# Side-chain changes in a minibinder against a SET domain methyltransferase

The target was a SET domain-containing protein-lysine N-methyltransferase from Verrucomicrobiota.

Target sequence: MSKIQKWTAEDFEIRTSTIEGAGMGLFARHAIGKEDTIGYYTGEVITEKEFHDPNRPFSAYVMWVTKDHILVGEGPKANYTRYINHDDEPNAFLVVSSRWKTARFQALRDIEPGEEILFDYGEDYWE

Starting binder: DEELKKEVKKYYDIGVEALTKAIEEVRKLEQTEEVKKVLKELEEAKSAVLMMFYKLQFMSGYEYESMAEYFLRFVKIMLVRIPELLEEVS

Co-folded model of the target and the binder:
Amino acid sequence: MSKIQKWTAEDFEIRTSTIEGAGMGLFARHAIGKEDTIGYYTGEVITEKEFHDPNRPFSAYVMWVTKDHILVGEGPKANYTRYINHDDEPNAFLVVSSRWKTARFQALRDIEPGEEILFDYGEDYWE
Amino acid sequence: DEELKKEVKKYYDIGVEALTKAIEEVRKLEQTEEVKKVLKELEEAKSAVLMMFYKLQFMSGYEYESMAEYFLRFVKIMLVRIPELLEEVS
């Protein structure tokens, strides 16, 4: 299994989501193969103590990896994956690794050009 | 923790209703740059409330309690912020 990230921001388009009320979404520009790594969720890394600091700006774009490693998908450290929306019929899945301190999205099936990338919050995987 | 879940649902309902009504009122105004900024802030807040509440349905244990505390604080702050925003464009 290749761990090399094959896709970058240039391979996706950010536009209005197919999910009503979700705002912007992330769309494939190219065919993406089943199990390809779509991207890693990135952002500022904070602890739970910092998460609850009343002086920090609020964000809904939070990804819990561990109590001491929470990713906040805001600002220049964030990437295109913050735009991946939820759906009950996903084409991607989230893999969380506490060992590597990462959260990444992988294709659940082959994804055609023009499809919105969608994952199910209820079906994440842990390694 | 059924009491915490009830509180989360309560503030979700209150927050969504307040933000929805505020957005409707601001959309009726002439869309100056000031009005657009207020509208954007309200829409982003509503999106955040919806997103966080949805995530909470898939969480449990300590992570749920931590995220729920964060959510409740956000909604309570927004309930104070909404009338301030509406005054800025009135």
């Amino acid at each position: 299994m290749s761990k090399i990230q094959k896709w970058t921001a240039e391979d996706f388009e950010i536009r209005t989501s197919t999910i009503e009320g979700a705002g912007m979404g992330l769309f494939a520009r190219h065919a993406i193969g089943k199990e390809d790594t779509i991207g890693y969720y990135t952002g500022e890394v904070i602890t739970e103590k910092e998460f609850h600091d009343p002086n920090r700006p609020f964000s809904a774009y939070v990804m819990w990896v561990t109590k001491d490693h929470i990713l906040v998908g805001e600002g220049p450290k964030a990437n295109y994956t913050r735009y991946i929306n939820h759906d009950d019929e996903p084409n991607a899945f989230l893999v969380v690794s506490s060992r590597w301190k990462t959260a990444r999205f992988q294709a659940l099936r082959d994804i055609e050009p023009g499809e919105e990338i969608l994952f199910d919050y209820g079906e994440d995987y842990w390694e | 923790d059924e009491e915490l879940k009830k509180e989360v649902k309560k503030y979700y309902d209150i927050g969504v209703e307040a933000l929805t009504k505020a957005i409707e009122e601001v959309r009726k105004l002439e869309q100056t740059e000031e009005v657009k900024k207020v509208l954007k802030e309200l829409e982003e807040a509503k999106s955040a409330v919806l997103m966080m509440f949805y995530k909470l349905q898939f969480m449990s244990g300590y992570e749920y309690e931590s995220m729920a505390e964060y959510f409740l604080r956000f909604v309570k702050i927004m309930l104070v912020r909404i009338p301030e925003l509406l005054e800025e464009v009135s």

All structures and binding outcomes here were predicted by computation, and none was measured.

## Met51 to Leu, Ile77 to Val

The first mutant changed binder Met51 to Leu in helix 2 and Ile77 to Val in helix 3. Predicted affinity was essentially unchanged, so the starting design remained the reference, the best design so far. Leu51 kept the packing against target Ala60 and Tyr61, and Val77 still reached target Phe58. Both hydrophobic replacements apparently did the same job as the originals.

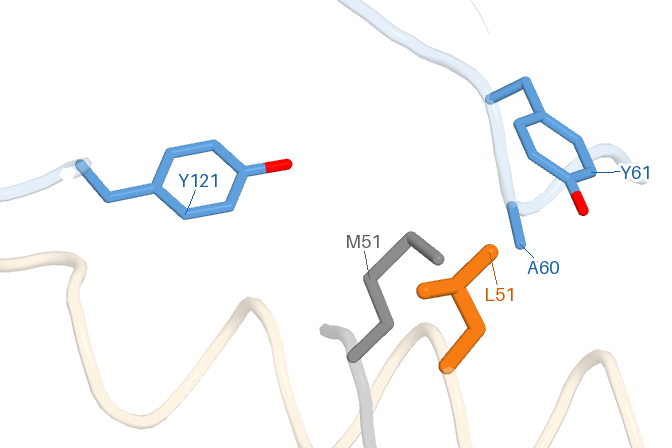
Met51 to Leu beside target Ala60, Tyr61 and Tyr121, with the old side chain gray, the new one orange and target residues blue. Each close-up shows one of several predicted models, with close polar atoms joined by dashes; the text goes by what most predictions agree on, which may be fewer bonds.

## Ser66 to Arg

Changing Ser66 to Arg in helix 3 brought a large predicted loss. The serine had hydrogen-bonded to target Glu48 and His52 and packed on target Trp64. Arginine lay against that histidine and tryptophan but lost the bonds, and binder Lys55 lost its bond to the backbone of target Val62. A short hydroxyl side chain probably fitted where a long, charged one could not.

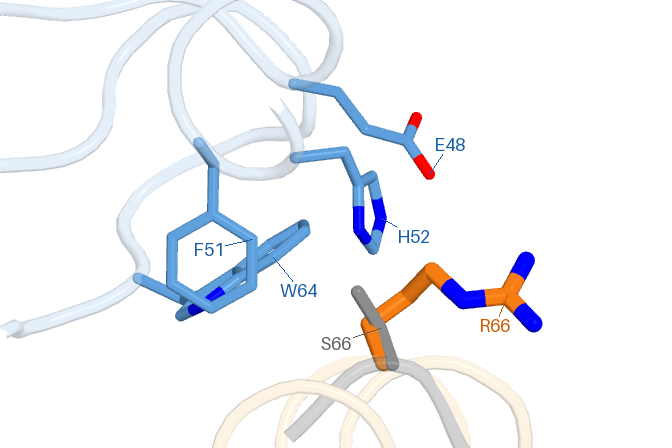
Ser66 to Arg with target Glu48, Phe51, His52 and Trp64.

## Tyr54 to Arg, Ser66 to Gly

Predicted affinity fell when Tyr54, in helix 2, became Arg and Ser66 became Gly. Like the tyrosine, Arg54 packed on and hydrogen-bonded to target His86, but it exchanged contact with target Tyr121 for a salt bridge to target Asp88. Gly66 hardly met the target and made none of the serine's bonds. Either change could have been costly, and the new charge pair did not rescue the mutant.

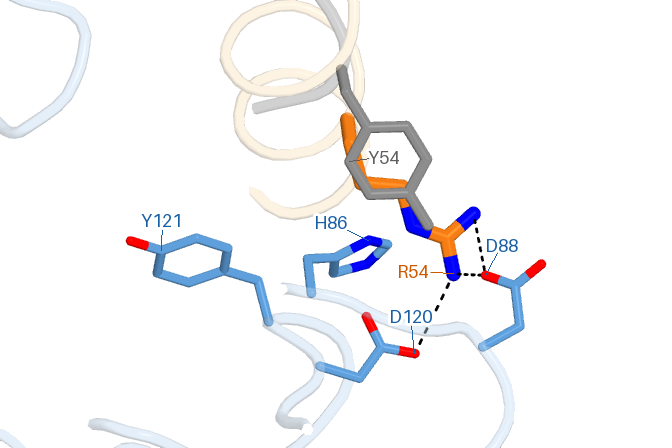
Tyr54 to Arg with target His86, Asp88, Asp120 and Tyr121.

## Phe58 to Leu

Binder Phe58 to Leu, in helix 2, gave a predicted loss. Both side chains packed on target Tyr121 and Gly122, so the contacts did not explain the difference. A flat ring may have covered this surface better than a smaller, branched group.

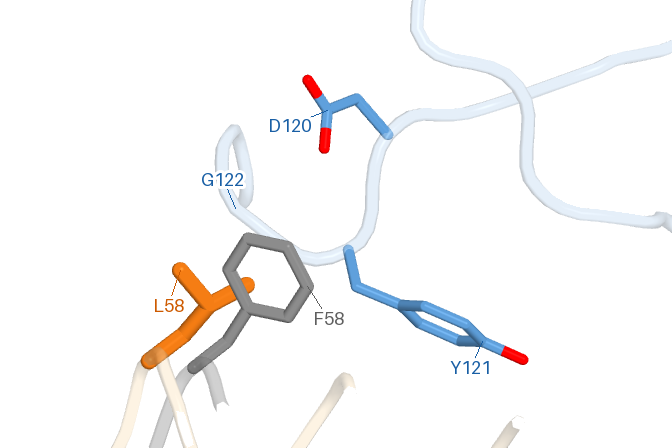
Binder Phe58 to Leu with target Asp120, Tyr121 and Gly122.

## Tyr70 to Lys, Arg73 to Glu

With Tyr70 changed to Lys and Arg73 to Glu, both in helix 3, predicted affinity fell steeply. Tyr70 had packed on target Phe51 and Phe58 and hydrogen-bonded to the backbone of target Ser59, while Arg73 also lay on target Phe58. The mutant could not be placed reliably on the target. Losing a ring and reversing a charge beside this aromatic patch were both plausible causes.

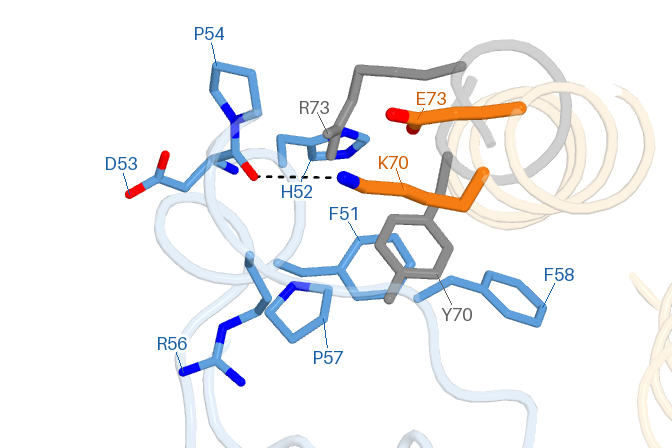
Tyr70 to Lys and Arg73 to Glu near target Phe51, His52 and Phe58.

## Ser66 to Tyr, Tyr70 to Val

Ser66 to Tyr together with Tyr70 to Val produced a large predicted loss. No dependable bound arrangement emerged, so the new contacts were unknown. A bulky ring replaced the serine that had bonded to target Glu48 and His52, and a short side chain replaced the ring between target Phe51 and Phe58. Crowding at one site or a gap at the other could have been responsible.

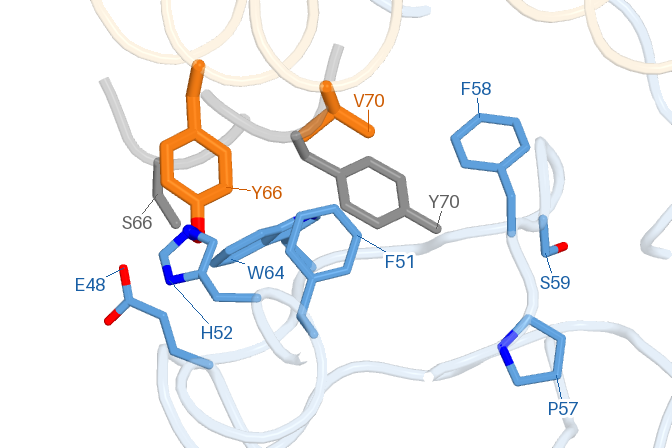
Ser66 to Tyr and Tyr70 to Val near target Glu48, Phe51, His52, Phe58 and Trp64.

## Arg73 to Met

On its own, Arg73 to Met made predicted affinity fall sharply. The arginine had rested on target Phe58, and the mutant's position on the target was uncertain. Methionine is also long and flexible, which suggested that arginine's flat, positive tip mattered. Such groups can interact favorably with aromatic rings.

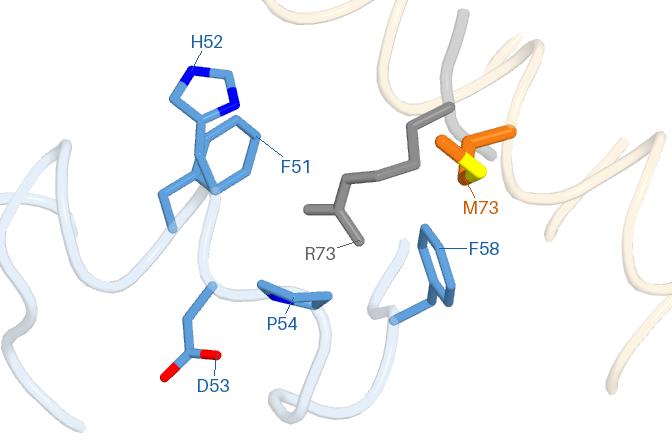
Arg73 to Met near target Phe51, His52, Asp53, Pro54 and Phe58.

## Met51 to Ile, Tyr54 to Val

Met51 to Ile combined with Tyr54 to Val gave a predicted gain, and this mutant became the reference. Ile51 kept the packing on target Ala60 and Tyr61. Val54 packed on target His86 without the tyrosine's hydrogen bond or its contact with target Tyr121. Binder Met52 now reached target Phe58, while binder Arg73 and Ile77 lost touch with it. Branched side chains may have seated helix 2 better, but the contacts offered no clear explanation, and neither change could be credited alone.

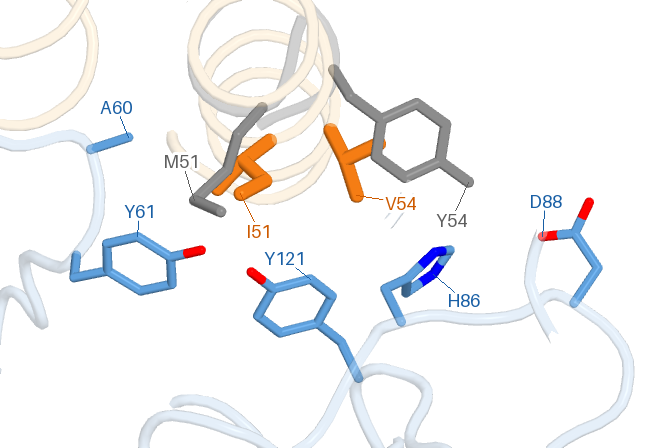
Tyr54 to Val and Met51 to Ile with target Ala60, Tyr61, His86, Asp88 and Tyr121.

## Tyr62 to Asn, Tyr70 to Thr

A large predicted loss followed Tyr62 to Asn and Tyr70 to Thr in helix 3. Tyr62 had packed on and hydrogen-bonded to target Glu48, which Asn62 only grazed. Thr70 still touched target Phe51 but lost target Phe58 and the bond to the target's Ser59 backbone. These small polar residues were probably too short to span the distances that the tyrosines had covered.

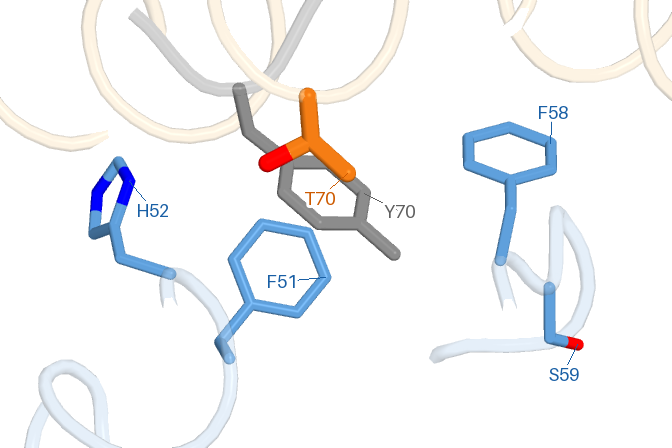
Tyr70 to Thr with target Phe51, His52, Phe58 and Ser59.

## Tyr62 to Trp

Predicted affinity rose with Tyr62 to Trp, and the change was carried into a new reference. The side chain left target Glu48 and packed on target Trp64 and Lys67. Binder Met67 also reached target Trp64, and binder Arg73 and Ile77 returned to target Phe58, although some other contacts lapsed. Packing the broad indole against another ring and a lysine chain seemed to be worth more than the surrendered hydrogen bond.

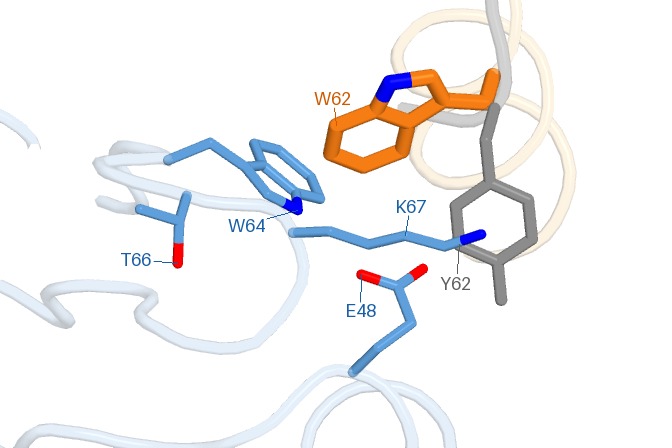
Tyr62 to Trp with target Glu48, Trp64, Thr66 and Lys67.

## Lys55 to Met, Phe58 to Gln

The mutant with Lys55 to Met and binder Phe58 to Gln, both in helix 2, showed a predicted loss. Met55 still packed on target Tyr121 but had no amino group to bond with the backbone of target Ala60 and Val62. Gln58 also kept target Tyr121, while losing the ring's contacts with target His86 and Gly122. The cost could have come from the missing bonds, the reduced packing or both.

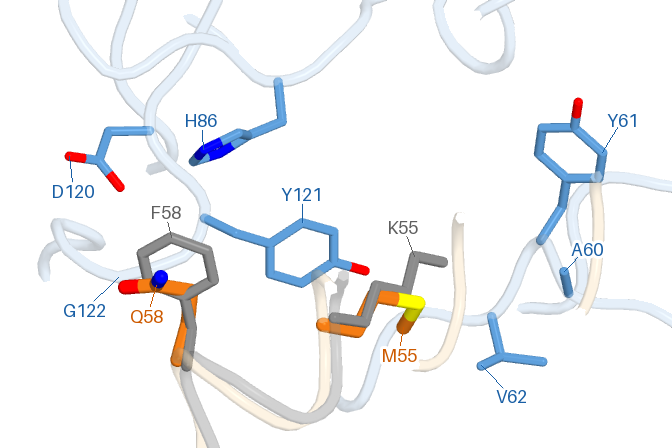
Binder Phe58 to Gln and Lys55 to Met with target Ala60, Val62, His86, Tyr121 and Gly122.

## Glu63 to Trp

Glu63 to Trp, in helix 3, made predicted affinity fall. The glutamate had only brushed target Trp64, whereas the tryptophan packed on target Trp64, Thr66 and Trp126 and hydrogen-bonded to the last one's backbone. However, binder Val54 and Lys55 lost target Tyr121, and that lysine lost its bond to target Ala60. The added bulk apparently won local contacts at the expense of helix 2.

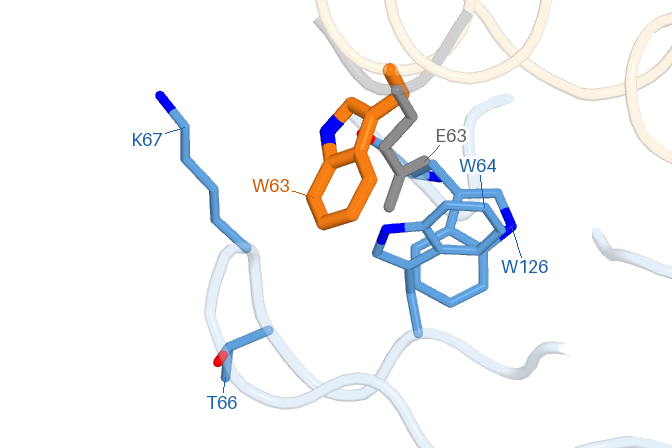
Glu63 to Trp with target Trp64, Thr66, Lys67 and Trp126.

## Lys55 to Met, Phe58 to Tyr, Trp62 to Arg, Glu63 to Gln

Combining Lys55 to Met, binder Phe58 to Tyr, Trp62 to Arg and Glu63 to Gln led to a large predicted loss. The binder shifted on the target. Met55 lacked the lysine's backbone bonds, and Arg62 traded packing on target Trp64 and Lys67 for a salt bridge with target Glu48. Tyr58 lay on target Tyr121 and Tyr125, and Gln63 on target Trp64 and Trp126, while binder Ile51 and Met52 left target Ala60. The new contacts seemed not to make up for the old, though no single change could be blamed.

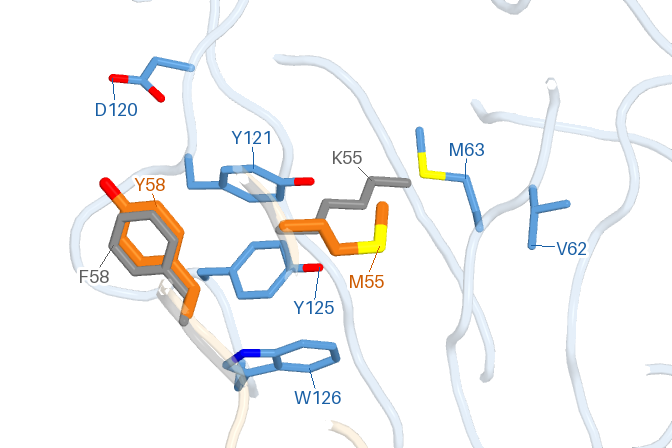
Binder Phe58 to Tyr and Lys55 to Met near target Val62, Met63, Tyr121 and Tyr125, with the old binder laid onto the new pose.

## Lys37 to Glu, Ala48 to Met, Val54 to Tyr, Glu69 to Lys

This mutant carried Lys37 to Glu, Ala48 to Met and Val54 to Tyr in helix 2, plus Glu69 to Lys in helix 3. Predicted affinity rose, and it became the reference.

Position 37 had no stable contact before or after. Ala48 had scarcely reached target Ala60, but the longer Met48 packed on target Phe58 and Ser59. Lys69 packed on target His52, which the glutamate had only skimmed. Val54 had rested on target Tyr121 in the previous reference. The restored tyrosine lay against target Ile19, Gly21, Ala22, Asn85 and His86 and bonded to that histidine's backbone, a different setting from its starting one. Binder Lys55 lost its contacts with target Val62 and Tyr121. Wider coverage probably helped, but the gain belonged to the combination.

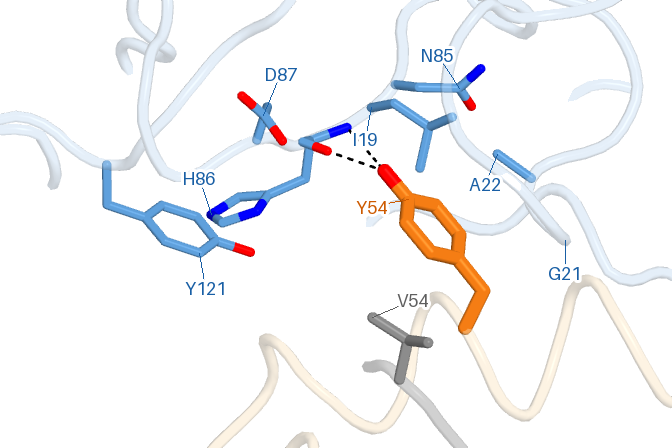
Val54 to Tyr with target Ile19, Gly21, Ala22, Asn85 and His86.

## Arg73 to Trp, Ile77 to Val

Arg73 to Trp with Ile77 to Val resulted in a large predicted loss. Trp73 kept the contact with target Phe58 and added target Pro54, while Val77 lost its hold on target Phe58. Since Val77 had been tolerated in an earlier mutant and Met73 had not, removing the arginine was the likelier cause, although this pair did not isolate it.

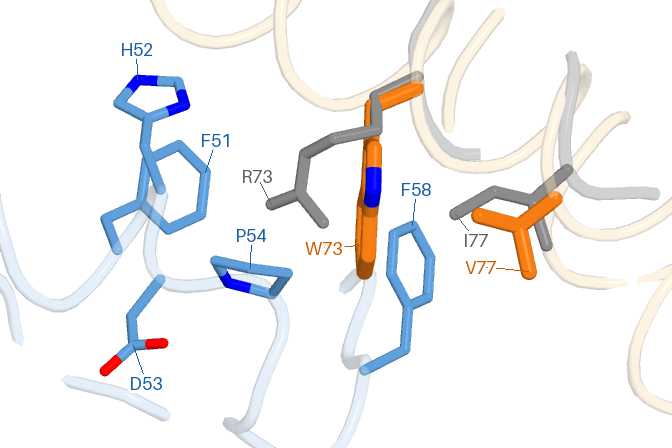
Arg73 to Trp and Ile77 to Val near target Phe51, Pro54 and Phe58.

## Phe58 to Lys, Trp62 to Lys

Predicted affinity fell a long way when binder Phe58 and Trp62 each became Lys. Lys58 kept the contact with target His86 and added target Tyr121. Lys62 found no lasting partner, whereas the tryptophan had covered target Trp64, Thr66 and Lys67. That vacated surface was the most visible cost, but losing the other ring may also have contributed.

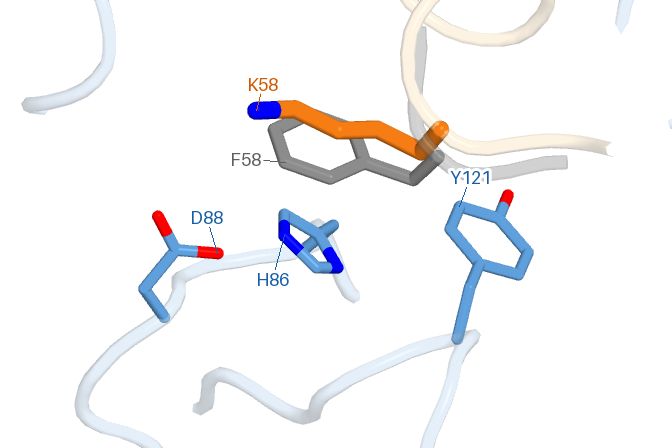
Binder Phe58 to Lys with target His86, Asp88 and Tyr121.

## Leu50 to Ala, Ile51 to Val, Lys55 to Arg, Phe58 to Arg

In helix 2, Leu50 to Ala, Ile51 to Val, Lys55 to Arg and binder Phe58 to Arg together gave a predicted loss. Position 50 stayed marginal beside target Gly21, and Val51 kept target Ala60 but lost target Gly23. Arg55 retained the backbone bond to target Ala60, added one to target Arg82 and packed on target Tyr61. Arg58 still met target His86. Reduced hydrophobic packing may have outweighed the added contacts, but the cause was unresolved.

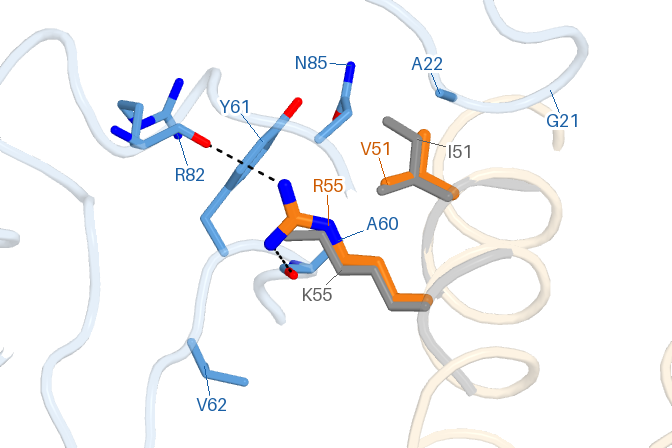
Lys55 to Arg and Ile51 to Val near target Ala60, Tyr61, Val62 and Arg82.

## Tyr70 to Trp

The single change of Tyr70 to Trp caused a large predicted loss. Tryptophan still packed on target Phe51 and Phe58, and it touched target Ser59 without making tyrosine's hydrogen bond to that backbone. New contacts from binder Met59 and Glu63 to target Tyr121 did not compensate. The site appeared to need tyrosine's particular shape and hydroxyl as well as an aromatic surface.

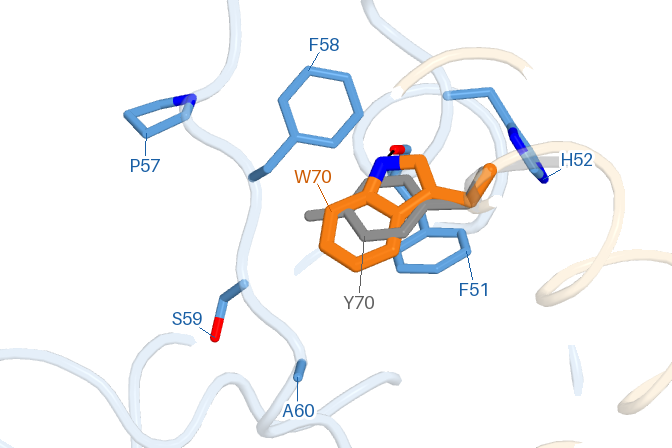
Tyr70 to Trp with target Phe51, Phe58 and Ser59.

## Leu50 to Phe, Phe58 to Leu

Leu50 to Phe paired with binder Phe58 to Leu made predicted affinity fall. Position 50 remained at the fringe of target Gly21, and Leu58 packed on target His86 as the ring had. The contacts gave no explanation, but the result agreed with the earlier predicted loss from Leu58 alone.

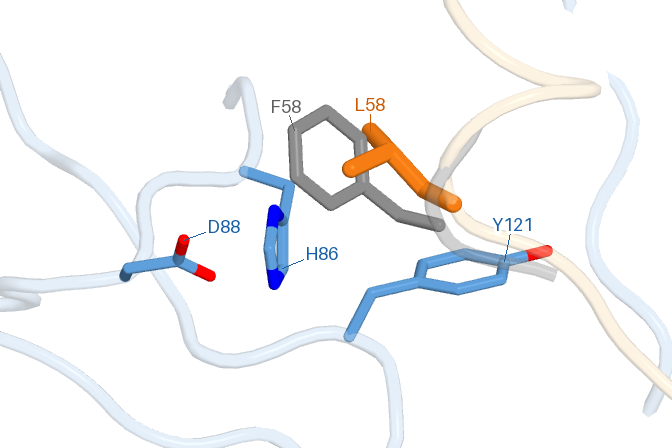
Binder Phe58 to Leu with target His86, Asp88 and Tyr121.

## The best design and what the target favored

The best design was the mutant that introduced Glu37, Met48 and Lys69 and restored Tyr54, while inheriting Ile51 and Trp62. It showed a large predicted gain over the start, with a confidently modelled interface.

Final binder: DEELKKEVKKYYDIGVEALTKAIEEVRKLEQTEEVKEVLKELEEAKSMVLIMFYKLQFMSGWEYESMAKYFLRFVKIMLVRIPELLEEVS

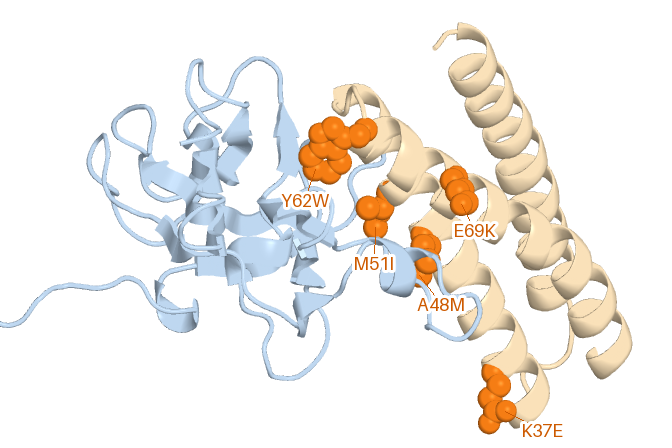
The whole final complex, with the target pale blue, the binder pale orange and side chains that differ from the start as orange spheres.

On helix 3, the predictions favored Tyr70 against target Phe51 and Phe58, with its bond to the target's Ser59 backbone. Binder Arg73, Phe74 and Ile77 surrounded target Phe58, and every mutant that replaced Tyr70 or Arg73 had a large predicted loss. Binder position 66 suited a small hydrogen-bonding serine facing target Glu48 and His52, and position 62 a broad tryptophan on target Trp64, Thr66 and Lys67.

On helix 2, the predictions favored hydrophobic side chains at positions 48, 51 and 52 along the target loop from Phe58 to Ala60. They also favored keeping binder Lys55 bonded to that loop's backbone and binder Phe58 against target His86. Binder Tyr54 made extensive contacts in the best design, although valine had served in earlier references. Support for Met48, Ile51, Tyr54 and Lys69 came only from combinations.

The predictions argued against bulk at binder positions 63 and 66, and against giving up the rings at 58, 62 and 70 for smaller or charged residues. Extra contacts and salt bridges brought no predicted gain in mutants that also sacrificed this packing or these hydrogen bonds.